Scientist: The target is the divalent-cation tolerance protein CutA from Alphaproteobacteria: MSDPVELHVACPDADTGLLIARAAVEARLAACGNVLRGVTSVFRWEAAVEEDGEALLVLKTVSSRTAALTRLIRDQHPYDLPAITWHEIAADEATARWLCDETTDPELPQTGTDGQAEPATDVPR

The starting binder is a nanobody: QVQLQESGGGLVQPGGSLRLSCAASGFNAGLHQMSWVRQAPGEGREWVSDIRGIDGSTFYADSVKGRFTIARDNVKNTLYLLMDSLKSDDTAVYYCARLFYVGRSPSKVGYHWGQGTQVTVSS

In silico complex, binder last:
Amino acid sequence: MSDPVELHVACPDADTGLLIARAAVEARLAACGNVLRGVTSVFRWEAAVEEDGEALLVLKTVSSRTAALTRLIRDQHPYDLPAITWHEIAADEATARWLCDETTDPELPQTGTDGQAEPATDVPR
Amino acid sequence: QVQLQESGGGLVQPGGSLRLSCAASGFNAGLHQMSWVRQAPGEGREWVSDIRGIDGSTFYADSVKGRFTIARDNVKNTLYLLMDSLKSDDTAVYYCARLFYVGRSPSKVGYHWGQGTQVTVSS
């Protein structure tokens, strides 16, 4: 039995978030997606603390779909190392059923737990 | 592993036409911003054209607008540059590029490059 899951990933802008959300819902890997605009992110990169404007994509799905959803996100995401995180959530019965119904499709391709993709290491220029 | 392979370059007379191809592997080229960039001998790289991910919007440098057309075939995972009315100033190595953001944020952009294909327009 798959548990309800809320998955988070930051995007460079809202259009990217919408693109990924649409693809995830169309593929039945998420029941819905929310794109939060106006996010200010603080993080350490290459020994410096930086701030940037981003959008936050929130996807509701089930635990059995997180591997496939992660793969779809990595295929579309313009970051080479996007941080994709999730946690189990409680949901009322009607919502839990809806999440399962929208992410259950016997025709969806089975995606296994693949080995890691090698990071892009070519330097442009 | 992301790989881009250009082809279709060659020698052409002024006023002629060429079609460049860029075969992509290791990612879905229809979902990413893709570019053509060129480099003439002894010069820096000059942006030529972009095609955006899902909406497919196209953009062109002023120097090629109206003469060049960027296109893609998502079934073949291939990007094209259709070049018409070629001029000697178009002589360059043409590179296909995929834009990405380095790391986990939008603060730095990077490009995966192909090896390039030579276009020579003889006067």

Numbering each chain sequentially, where does it sit?

Colleague: Its CDR3 lies along the target's Pro78 to Leu81 loop and reaches strands bearing aromatic Phe43 and acidic Glu50, Asp52 and Glu54. CDR1 meets the target's helical Gln76. These structures and all outcomes are model predictions, so experiments might disagree.

Scientist: What does leucine in place of the binder's Ser105 do?

Colleague: The predicted effect is negative. Serine rests against the target's Phe43, but the leucine variant has no reliable placement, leaving the cause unclear.

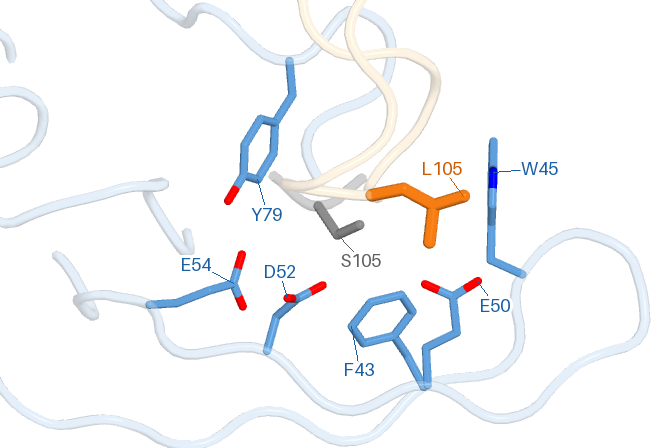
Leucine in place of Ser105, overlaid on the earlier pose near target Phe43, with the old side chain gray, the new orange and target residues blue. Only one of the repeated predictions is pictured each time, with dashes for its possible hydrogen bonds; the text counts only contacts that most of the models share.

Scientist: And glutamine in place of His32, with arginine in place of Tyr101?

Colleague: That scores below the baseline, our best design so far. His32 touches target Gln76, and Tyr101 lies against target Pro12, Pro78 and Tyr79. Prolines often suit an aromatic neighbor, but the new pose is uncertain and neither substitution is isolated.

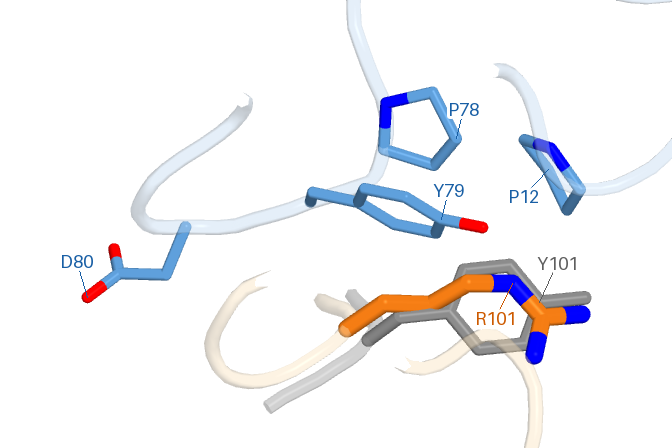
Arginine in place of Tyr101, near target Pro12, Pro78 and Tyr79.

Scientist: What about tyrosine in place of Phe100, asparagine of Tyr101, lysine of Ser105 and arginine of Pro106?

Colleague: Together they are computed to be unfavorable, with no dependable pose. Binder Tyr101 and Pro106 both meet target Tyr79, so losing their rings may loosen that packing.

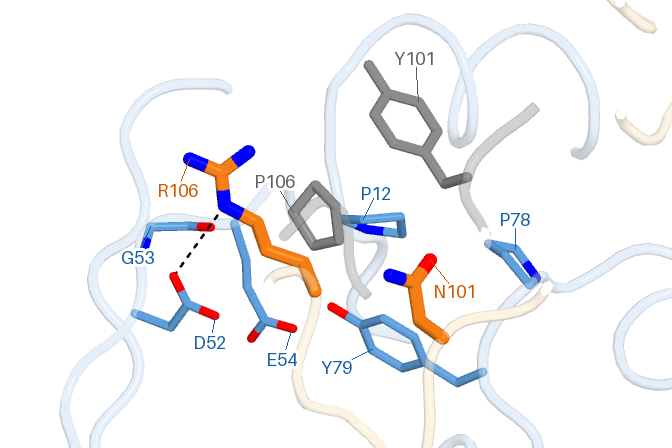
Arginine in place of Pro106 and asparagine of Tyr101, around target Tyr79.

Scientist: Arginine in place of Ser107?

Colleague: The predicted effect is positive, and this becomes the baseline. Serine hydrogen-bonds to target Glu50. Arginine forms salt bridges with the target's Glu50 and Asp52, hydrogen-bonds to its Glu51 backbone and lies against its Phe43 and Trp45. Length and positive charge apparently suit this acidic, aromatic patch, although binder Lys108 loses its salt bridge to target Glu46.

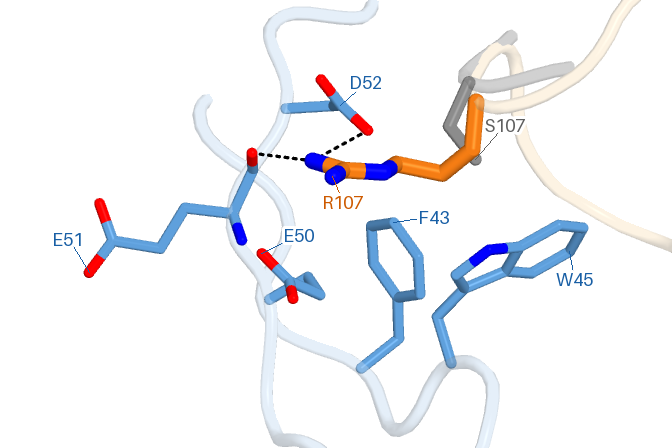
Arginine in place of Ser107, beside target Trp45, Glu50 and Asp52.

Scientist: Isoleucine in place of Leu31, with proline in place of Gly103?

Colleague: That variant is much less likely to bind, by the model, and its position is unresolved. Leu31 touches target Leu19 and Gln76, while Gly103's backbone hydrogen-bonds with target Asp80 and Leu81. Proline is rigid and lacks an amide hydrogen, which could disrupt that pairing.

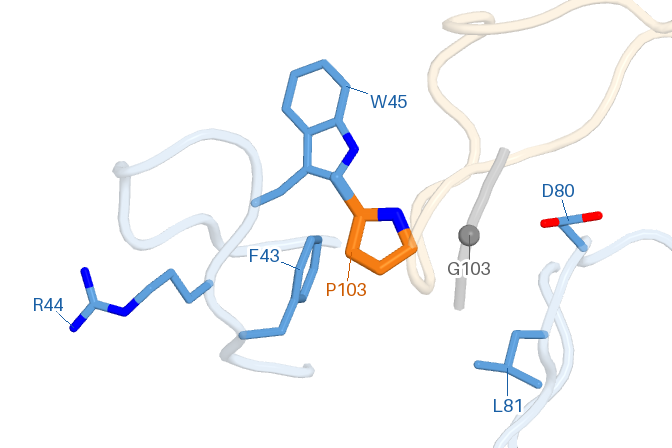
Proline in place of Gly103, near target Asp80 and Leu81.

Scientist: How about aspartate in place of Tyr101 and leucine in place of Ser105?

Colleague: They are predicted to be very harmful, and no clear pose emerges. Aspartate removes the ring lying against the target's prolines and may be repelled by its Asp80. The leucine, near target Phe43, may contribute, being unfavorable alone.

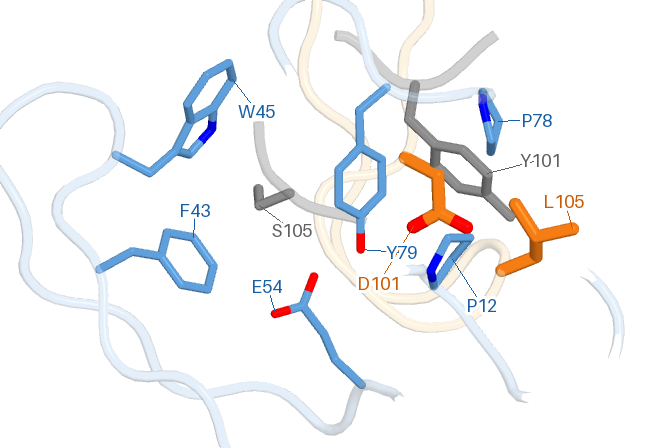
Aspartate in place of Tyr101 and leucine of Ser105, near target Pro78 and Phe43.

Scientist: Serine in place of Leu31, and glycine in place of His32?

Colleague: The pair is predicted to be harmless, and the baseline stays. Serine still touches target Leu19, but both positions let go of target Gln76, suggesting those particular contacts add little.

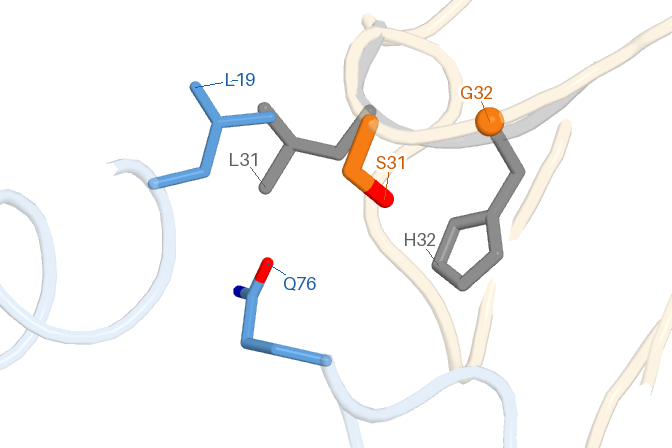
Serine in place of Leu31 and glycine of His32, near target Leu19 and Gln76, with the old binder overlaid on the new pose.

Scientist: Prolines in place of both Val102 and Gly103?

Colleague: This scores far below the baseline and cannot be placed with confidence. Val102 ordinarily meets target Trp45, and consecutive prolines may bend the backbone away from target Asp80 and Leu81.

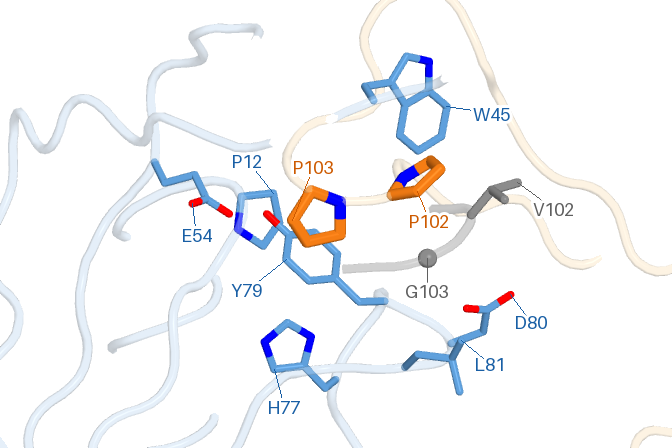
Prolines in place of Val102 and Gly103, overlaid on the earlier pose near target Trp45, Asp80 and Leu81.

Scientist: Tyrosines in place of both Phe100 and Ser105?

Colleague: They are computed to be favorable, and both join the baseline. Position 100 touches target Asp80 as before. Tyr105 keeps the target's Phe43 and adds its Trp45 and Glu54, while binder Lys108 leaves that tryptophan. Broader aromatic packing plausibly helps, though this variant cannot separate the two substitutions.

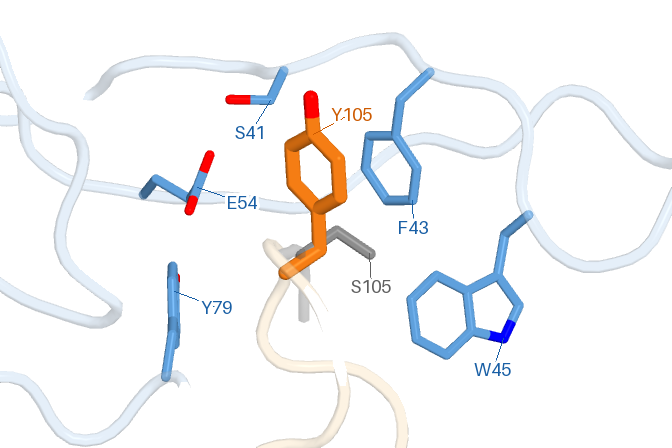
Tyrosine in place of Ser105, beside target Phe43, Trp45 and Glu54.

Scientist: What does lysine in place of Pro106 do?

Colleague: The predicted effect is about neutral, so proline stays. Lysine keeps the target's Pro12 and Tyr79, leaves its Glu54, and hydrogen-bonds to its Pro12 and Gly53 backbones. It also gains a salt bridge to target Asp52 as binder Arg107 loses its own, so the changes may cancel.

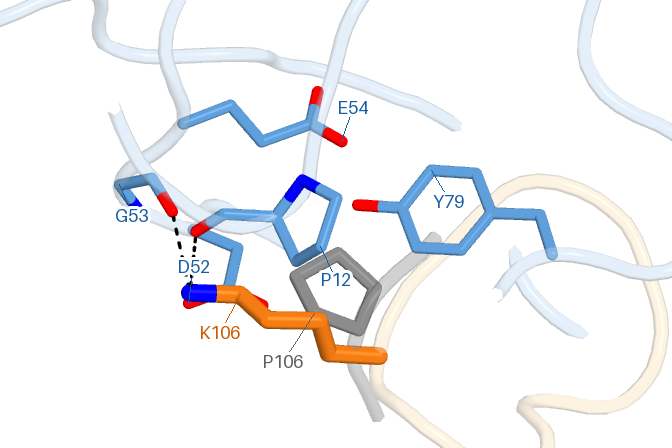
Lysine in place of Pro106, near target Pro12, Asp52 and Gly53.

Scientist: Take proline in place of Asn28, arginine of Gly103, lysine of Tyr105 and proline of Arg107.

Colleague: The predicted effect is strongly negative, with no trustworthy pose. Asn28 only grazes target Asp75, but the others supply backbone bonds, aromatic packing and salt bridges. Losing any of those could matter.

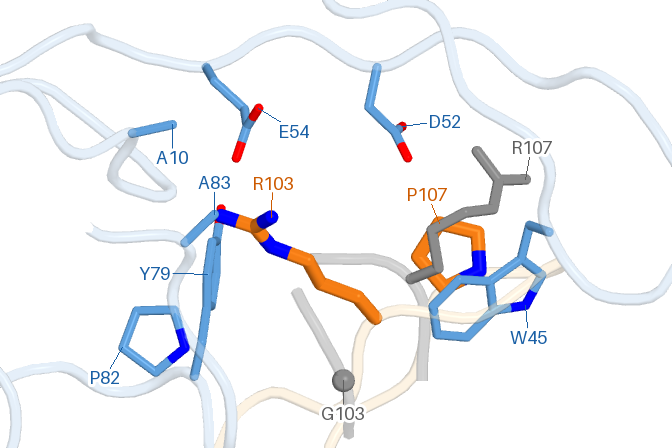
Arginine in place of Gly103 and proline of Arg107, overlaid on the earlier pose near target Trp45, Asp52 and Tyr79.

Scientist: And isoleucine in place of Leu31 alone?

Colleague: It scores about level with the baseline and is not kept. Either side chain touches target Gln76, though the pose shifts and binder Ile54 leaves target Asp15. This points to proline as the likelier problem in the earlier Ile31 and Pro103 variant.

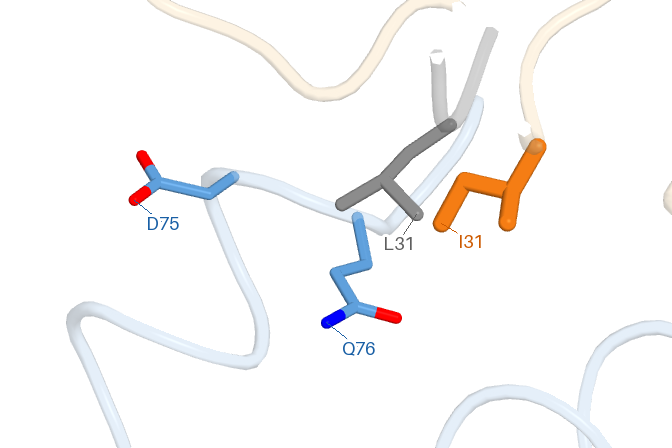
Isoleucine in place of Leu31, near target Asp75 and Gln76.

Scientist: What about valine in place of the binder's Gly53, arginine of Ile54, leucine of Tyr105 and tyrosine of Arg107?

Colleague: That is computed to be highly unfavorable, and its placement is uncertain. In CDR2, Gly53 has no lasting contact and Ile54 touches target Asp15. Losing the ring at 105 and the charge at 107 may matter, but the CDR2 substitutions could too.

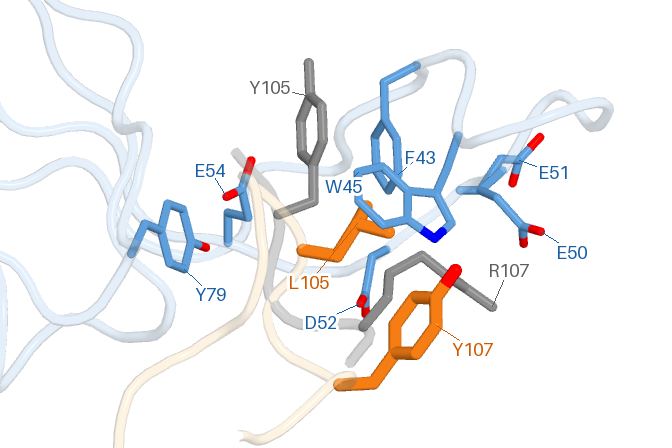
Tyrosine in place of Arg107 and leucine of Tyr105, near target Phe43, Trp45 and Glu50.

Scientist: Leucine in place of Gly30, isoleucine of Leu31, phenylalanine of His32 and isoleucine of Val102?

Colleague: This variant is more likely to bind, by the model, and becomes the baseline. Leu30 reaches target Leu19, where glycine has no steady contact. Ile31 keeps target Gln76 and adds Leu19 and Pro78. Phe32 gives up histidine's hydrogen bond to the target's Asp75 backbone but spans its Gln76, His77 and Pro78.

Binder Asn28 also gains a backbone hydrogen bond to target Gln76, while position 102 still only brushes target Trp45 and Asp80. A broader hydrophobic CDR1 face may explain the gain, though no single substitution can be credited.

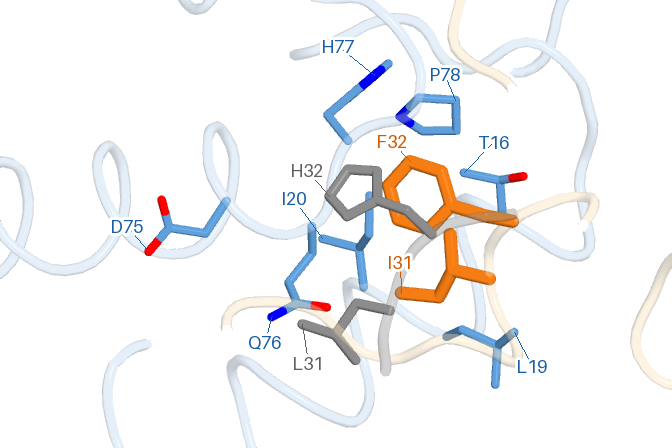
Phenylalanine in place of His32 and isoleucine of Leu31, near target Leu19, Gln76 and Pro78.

Scientist: What happens with serine in place of Tyr105?

Colleague: It is predicted to be harmful. Serine keeps target Phe43 but loses Trp45 and Glu54, and new packing of binder Pro106 and Arg107 against target Asp52 apparently fails to compensate. This isolates a contribution from Tyr105, which stays.

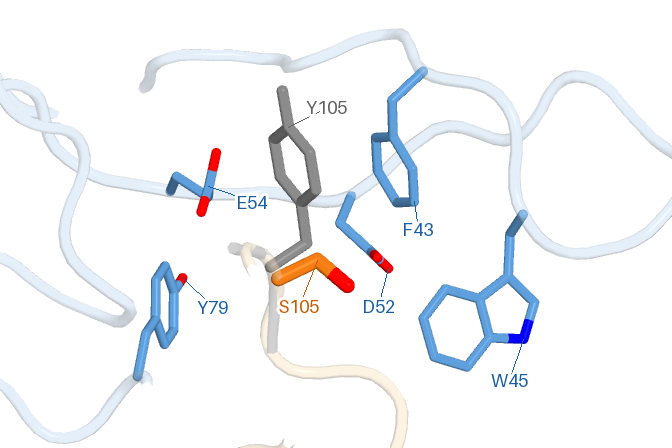
Serine in place of Tyr105, near target Phe43, Trp45 and Glu54, with the old binder overlaid on the new pose.

Scientist: Methionine in place of Arg104?

Colleague: That scores below the baseline. Both side chains rest against target Leu81, but methionine cannot donate arginine's hydrogen bond to its backbone, which probably explains the drop.

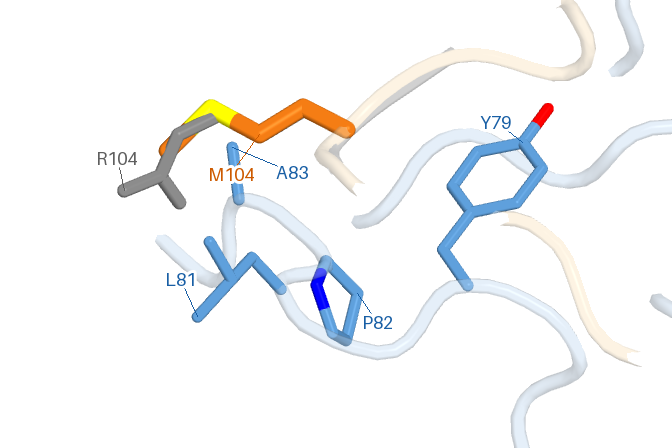
Methionine in place of Arg104, near target Leu81 and Pro82.

Scientist: Which design is best overall?

Colleague: The one carrying Leu30, Ile31, Phe32, Tyr100, Ile102, Tyr105 and Arg107. It scores far above the start, with moderate confidence in its predicted interface.

Its sequence is: QVQLQESGGGLVQPGGSLRLSCAASGFNALIFQMSWVRQAPGEGREWVSDIRGIDGSTFYADSVKGRFTIARDNVKNTLYLLMDSLKSDDTAVYYCARLYYIGRYPRKVGYHWGQGTQVTVSS

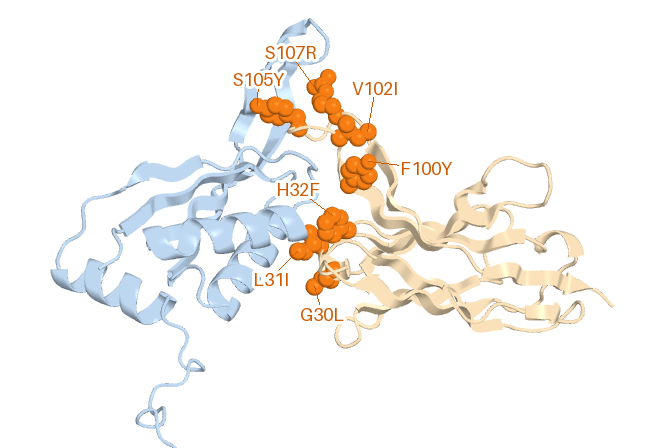
The final complex, with the target pale blue, the binder pale orange and side chains that differ from the start as orange spheres.

Scientist: So what does this target want from a binder?

Colleague: The predictions favor a CDR3 that pairs its backbone with the target's Pro78 to Leu81 loop, using aromatic Tyr101 and flexible Gly103, plus a side-chain hydrogen-bond donor at 104. They favor tyrosine at 105 against target Phe43 and Trp45, and a long, positive arginine at 107 reaching target Glu50 and Asp52. Hydrophobic residues at 30 to 32 appear to suit target Leu19 and Gln76 to Pro78, though that evidence comes from a group of substitutions.

They disfavor leucine or serine at 105 and methionine at 104. Variants that put proline at 103 or replace Tyr101 or Arg107 also fare poorly, always alongside other substitutions. A second positive charge competing for target Asp52 brings no predicted gain.